An arginine stood at the rim of the binding site, its charged tip beside a nonpolar patch of leucine, methionine and valine. It belonged to the target, an Anopheles protein containing an aegyptin/gSG7 salivary protein-like four-helix bundle domain. Every structure and binding outcome here came from computation, and none from experiment.

Target sequence: MKLDKTKNRVYLDDVEYGLRTNLRRPLLQKALFLPKGTKFSSDCLNRMVDKARQHENKFYAQFTYACKKNAEYSSDCLDTGRPEYYRDLKKLAKETEQCWKL

Starting minibinder, 63 residues: QNLELTLKELEIFWDFLEEYSMKFLANGKGPSHGDEKTYKEYRKILQKAIKYIEKKREKEEKQ

A model of the two together, with the target as the first chain:
């Protein structure tokens, strides 16, 4: 059964918040304090995006499985996978710091 | 192939990631099981961000 766009909305909002809070904000805040003129590697960032997509796919699978098992689509379905998803993103931010500065 | 991004360009890269990945997922193109087609579509988003940054650099260099 395909999920409709309304059911995906709570997942998309959680992903957007997760990416912003656990990846973008921590990385950009650290970049702000680097020397002026610092350059950042697009290859490293592309690898970060590839890994982020892997974490999103797992989180989506957990979301759909939980909702399907309960026969009810709600934000509660996200509770199962969310802690692991956020933790994986925080780890990814640390990994990205190791390669992103040139 | 590796593009050396400024901080401003890094922010542009993030804007593309957030905007395009949300639109991609909302259109039901992202099955949750690591489909090869899905990974190819994500990489096209990254390519668009890089091309946008390169074109913006060209415009600024002409000024």
């Amino acid at each position: 059964m395909k999920l409709d766009k309304t059911k995906n909305r709570v997942y998309l909002d959680d992903v957007e918040y997760g990416l912003r809070t656990n990846l973008r904000r921590p990385l950009l805040q650290k970049a702000l304090f680097l020397p002026k003129g610092t350059k950042f590697s697009s290859d490293c960032l592309n690898r970060m995006v590839d890994k982020a997509r892997q974490h999103e796919n797992k989180f989506y699978a957990q979301f759909t499985y939980a909702c399907k098992k309960n026969a009810e689509y709600s934000s509660d379905c996200l509770d199962t996978g969310r802690p692991e998803y956020y933790r994986d993103l925080k780890k990814l931010a640390k990994e990205t710091e190791q390669c992103w500065k040139l | 192939q590796n593009l050396e991004l400024t901080l401003k360009e890094l922010e542009i890269f993030w804007d593309f990631l957030e905007e395009y990945s949300m639109k991609f997922l909302a259109n039901g193109k992202g099955p949750s099981h690591g489909d090869e087609k899905t990974y190819k579509e994500y990489r096209k988003i990254l390519q668009k961000a890089i091309k946008y940054i390169e074109k913006k650099r060209e415009k600024e260099e002409k000024q």

That arginine, target R24, formed salt bridges with binder D15 and E18. On the same first helix, binder L10, F13, W14 and L17 covered the target patch around L28, L45, M48 and V49. The binder's N-terminal loop made backbone hydrogen bonds with target F40 and S42, and its second helix lay against target N46, V49 and R53. Each step mutated the template, meaning the best design up to that point.

Step 1 made W14F, and the design was predicted to bind more tightly. Tryptophan had rested on target L23, R24, L28 and M48, and phenylalanine traded L23 for L27 while keeping the others. The smaller, wholly nonpolar ring probably fitted better among these leucines, although binder Y39 also gained a hydrogen bond to target D50. This became the template.

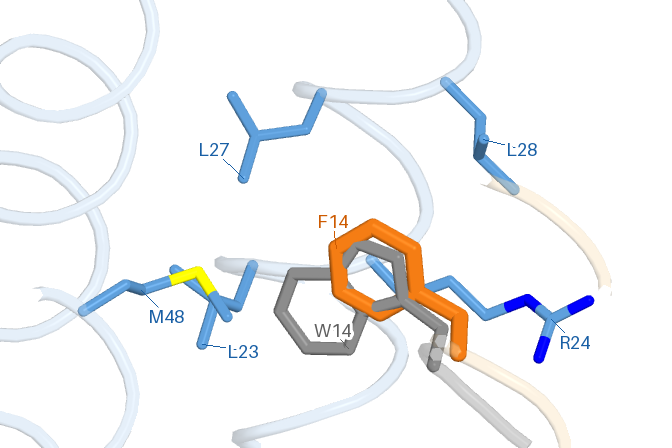
W14F, with the old side chain in gray, the new one in orange, and target L23, R24, L27, L28 and M48 in blue. Here and below, any dashes link polar atoms that lie close in one sampled model; the text follows the consensus of the predictions, so the two can differ.

Step 2 combined D15Q and K29F, which left the binder predicted to bind more weakly. Neutral glutamine gave up the aspartate's salt bridge to target R24, while loop position 29 had no lasting partner before or after. Binder P31 also left target Y60. The lost charge pair was a plausible cause, but the mutations were not separated, and neither was kept.

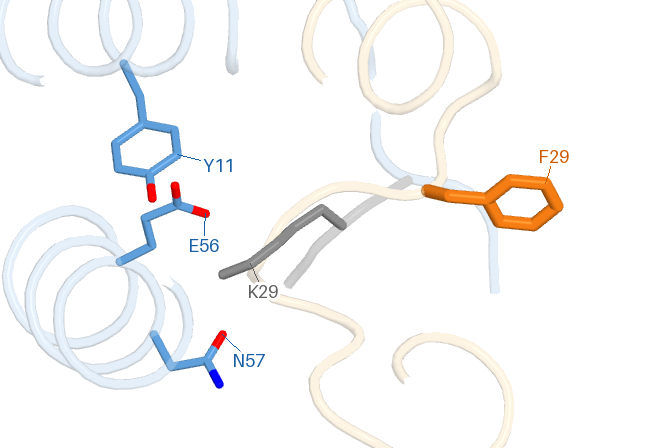
K29F near target Y11, E56 and N57.

With L7A and L17F, step 3 was predicted to bind more tightly. Alanine sat against target A31, where leucine had reached L32. Binder L17 had only grazed target M48 and V49, whereas phenylalanine pressed against both and extended to L19. Fuller coverage of this nonpolar surface may have outweighed the loss of polar bonds to target D50, though either mutation could have been responsible. Both were carried forward.

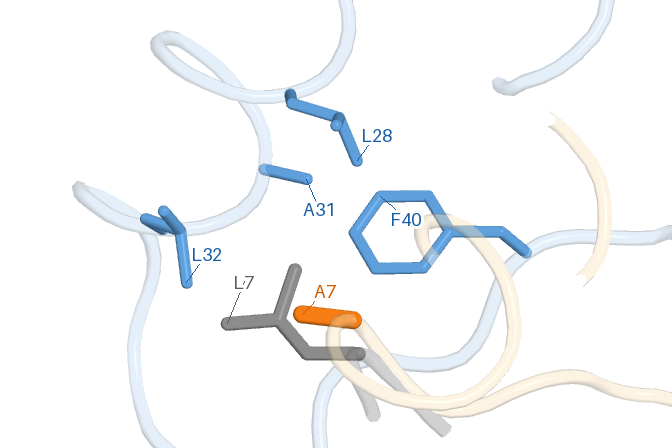
L7A among target L28, A31, L32 and F40.

Step 4, I50L, was predicted to bind about as tightly as the template. Leucine settled against target S42, which isoleucine had merely brushed, and binder R43 regained a salt bridge to target D50. Neither brought a clear benefit, so I50 stayed.

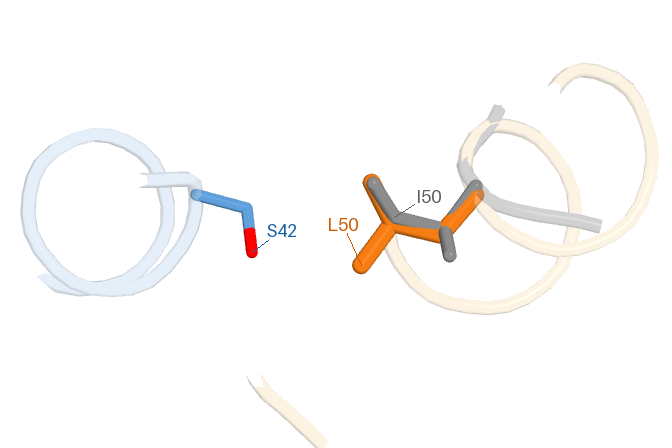
I50L beside target S42.

N2S and E11Q, in step 5, left predicted binding essentially unchanged. The shorter serine lost the asparagine's hydrogen bonds to target S41, S42 and D43. Glutamine stayed on target L28 but gave up the glutamate's salt bridge to target R24. These bonds may have been worth little in competition with water, or new ones from binder R43 to target N46 and D50 may have compensated. The template was retained.

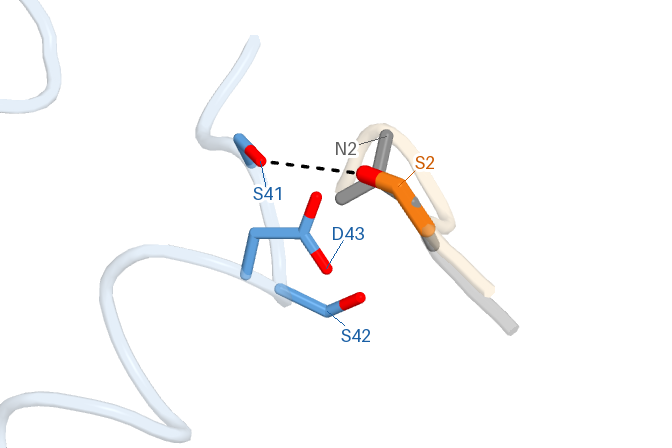
N2S with target S41, S42 and D43.

Step 6 introduced L5I and S32Q, and the result was predicted to bind far more weakly. Isoleucine preserved the backbone hydrogen bond with target F40 and added packing against F40 and S42. Glutamine remained on target Y60, and position 32 gained hydrogen bonds to target M1 and N57. There were small losses elsewhere, including a hydrogen bond from binder N2 to target S42, but the contacts did not explain so large a drop. Both mutations were discarded.

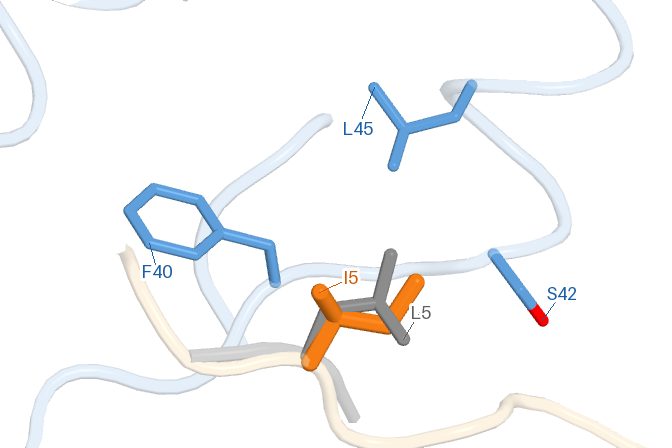
L5I alongside target F40, S42 and L45.

In step 7, E18Q with K29R was predicted to bind much like the template. The glutamate's salt bridges to target R20 and R24 gave way to a hydrogen bond with the backbone of target E16, and arginine at 29 found no stable partner. The charge at 18 seemed dispensable, perhaps because binder E11 and D15 remained near target R24. The pair was not adopted.

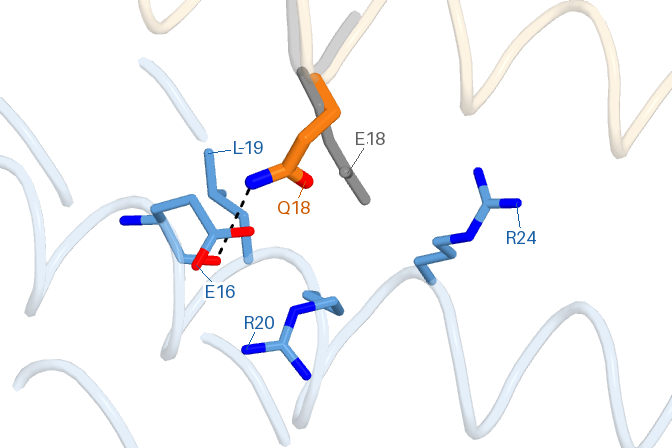
E18Q facing target E16, L19, R20 and R24.

E4L and N27A followed in step 8, with no appreciable change in predicted binding. Leucine lay on target K39 and S41 just as glutamate had, suggesting that this contact did not need a charge. Alanine at 27 only skimmed target K5. The template stood.

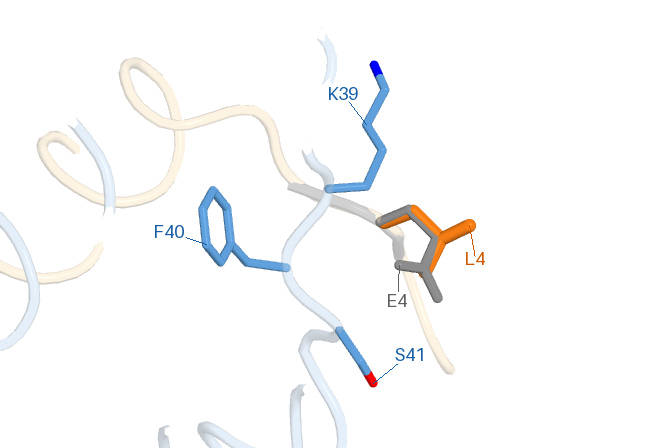
E4L next to target K39, F40 and S41.

Step 9 paired P31E with Y39A and was predicted to bind more tightly. Proline had nestled against target Y11, E56, N57 and Y60, yet glutamate held no persistent contact. Alanine kept the tyrosine's contact with target R53, which binder T38 now joined, and binder M22 reached target V15. Removing a rigid proline or a bulky ring may have let the binder settle differently, but the contacts offered no clear explanation. Both mutations entered the template.

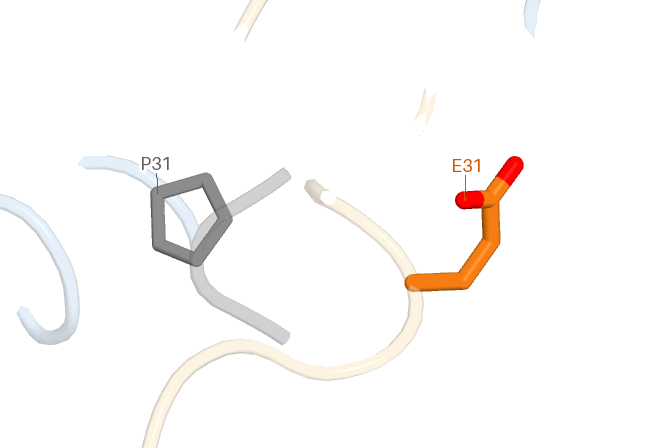
P31E, with the old binder overlaid on the new pose and no target residue close enough to draw.

The design from step 10, carrying D35E and L46F, was predicted to bind more tightly. Aspartate had scarcely reached target R53, and glutamate, longer by a methylene, formed a salt bridge with it. Phenylalanine kept the leucine's contact with target N46 and spread onto S42 and L45. Extra reach plausibly helped at either position, though their shares were unknown. This was the new template.

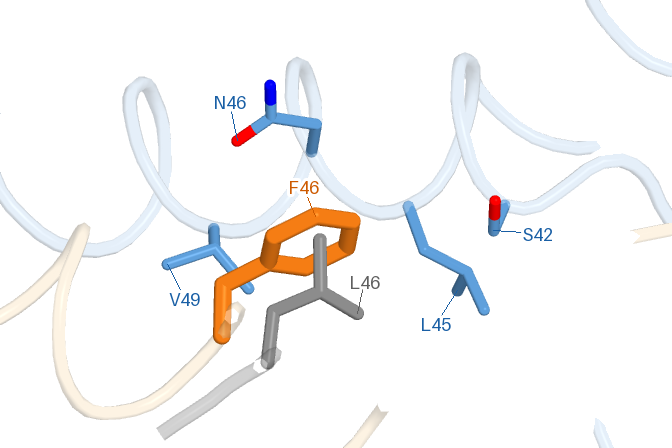
L46F with target S42, L45, N46 and V49.

Step 11 tried L10V and E18W, and the binder was predicted to bind more weakly. Leucine had spanned target L28, L45 and W100, and the shorter valine met only target F40. Tryptophan lay across target E16, L19, R20 and R24 but removed the salt bridges to those arginines. Since step 7 had tolerated losing them, an underfilled pocket at 10 or excess bulk at 18 seemed the likelier cause. Neither mutation was retained.

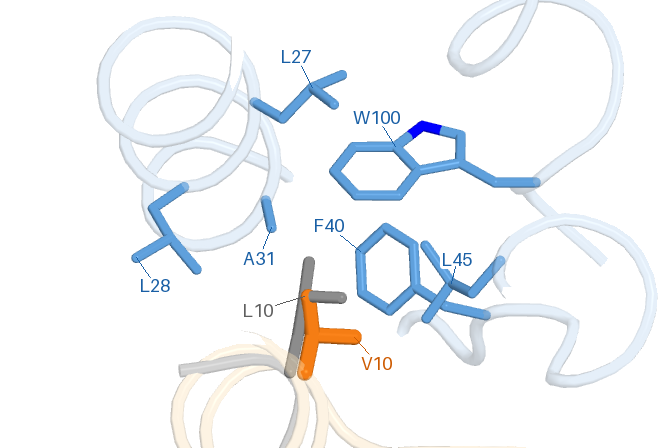
L10V amid target L27, L28, A31, F40, L45 and W100.

After T6S and E11L in step 12, the design was predicted to bind more weakly. Serine, lacking the threonine's methyl group, loosened the contact with target K39. Leucine stayed against target L28 but could not form the salt bridge to R24. Glutamine had lost that same bridge in step 5 without a net penalty, so any cost at 11 might have come from placing a nonpolar group beside the arginine. The template was unchanged.

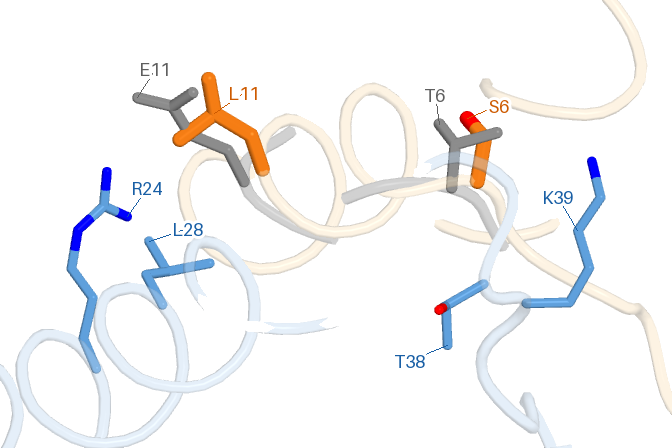
T6S and E11L with target R24, L28, T38 and K39.

Step 13 brought M22R and L25I, a combination predicted to bind more weakly. Arginine kept the methionine's contacts with target L12 and E16 and added a salt bridge to E16. Isoleucine stayed on target L12 while exchanging E56 for Y11 and V15. The added contacts did not account for the decline, though bringing a charge onto partly nonpolar surface may have been costly. Both mutations were dropped.

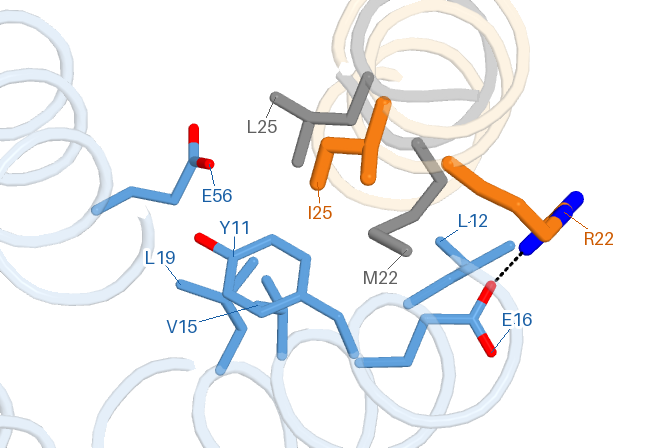
M22R and L25I near target Y11, L12, V15, E16, L19 and E56.

For step 14, T6S with K51A was predicted to bind about as well as the template. Serine again made only glancing contact with the target loop around K39, and position 51 had no regular partner in either form. The template stayed, but the result pointed to E11L as the likelier liability in step 12.

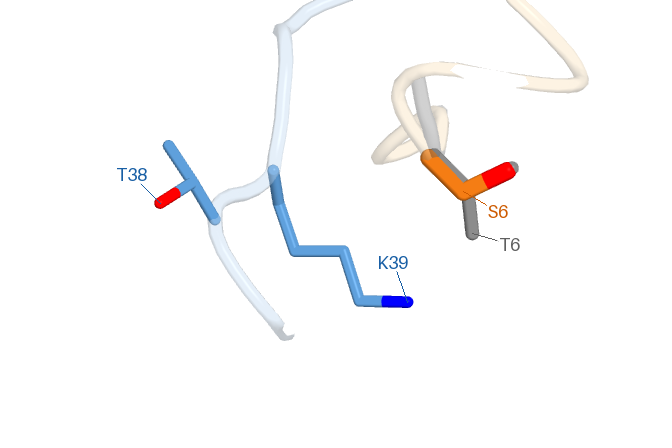
T6S beside target T38 and K39.

K8E and G30P made up step 15, and predicted binding held level. Position 8 did not engage the target with either charge. Glycine had lightly touched target K2 and Y60, and proline was similarly tentative against N8 and Y60. Both positions appeared peripheral, and neither mutation was taken up.

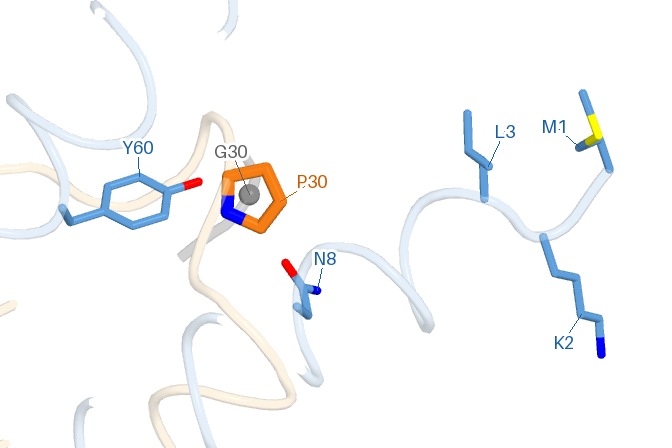
G30P with target M1, K2, L3, N8 and Y60.

In step 16, M22R alone was predicted to bind more weakly. Arginine again paired with target E16, but this time lost the methionine's contact with L12. That contact had survived in step 13, so a better common explanation was that the salt bridge did not repay the cost of stripping water from arginine. Methionine was kept.

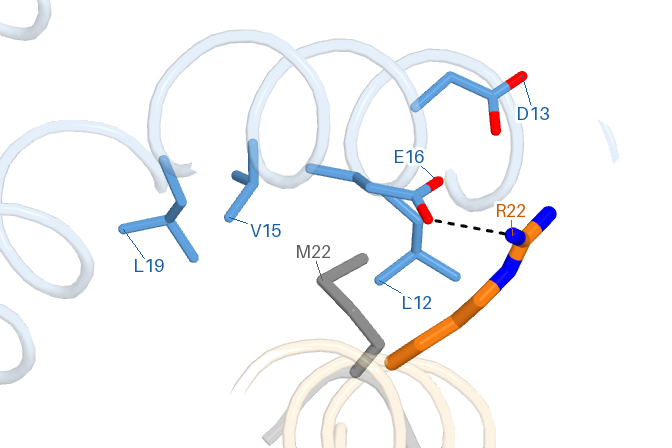
M22R near target L12, D13, V15, E16 and L19.

The best design overall was the template from step 10, carrying L7A, W14F, L17F, P31E, D35E, Y39A and L46F. It was predicted to bind far more tightly than the start, and its interface was modelled with confidence.

Final sequence: QNLELTAKELEIFFDFFEEYSMKFLANGKGESHGEEKTAKEYRKIFQKAIKYIEKKREKEEKQ

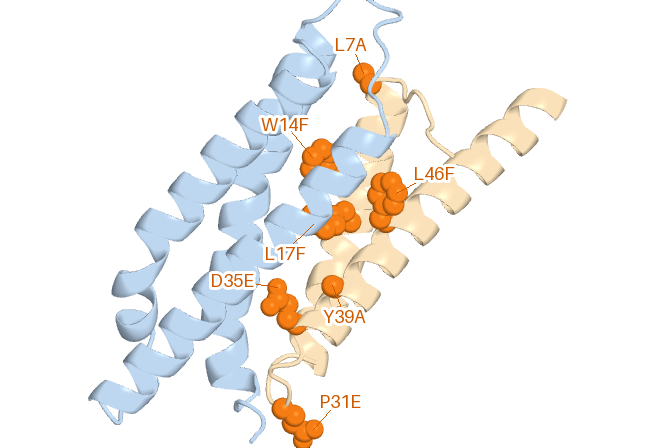
The final complex, with the target in pale blue, the binder in pale orange, and side chains that differ from the start as orange spheres.

Taken together, the predictions favored a closely fitted nonpolar face on the binder: leucine at 10 against target L28, L45 and W100, and phenylalanines at 13, 14, 17 and 46 over the patch around target L27, L45, M48 and V49. Among the gains, only phenylalanine in place of tryptophan at 14 was isolated. The rings at 17 and 46, the alanines at 7 and 39 and the glutamates at 31 and 35 all arrived in paired mutations.

Around that face, the favored design offered acidic residues at 11, 15 and 18 to target R24, glutamate at 35 to target R53, methionine at 22 to target L12 and E16, and an N-terminal backbone bonded to target F40 and S42. Glutamine appeared tolerable at 11 or 18. The predictions argued against arginine at 22, against the pairs D15Q with K29F, L10V with E18W and T6S with E11L, and most strongly against L5I with S32Q.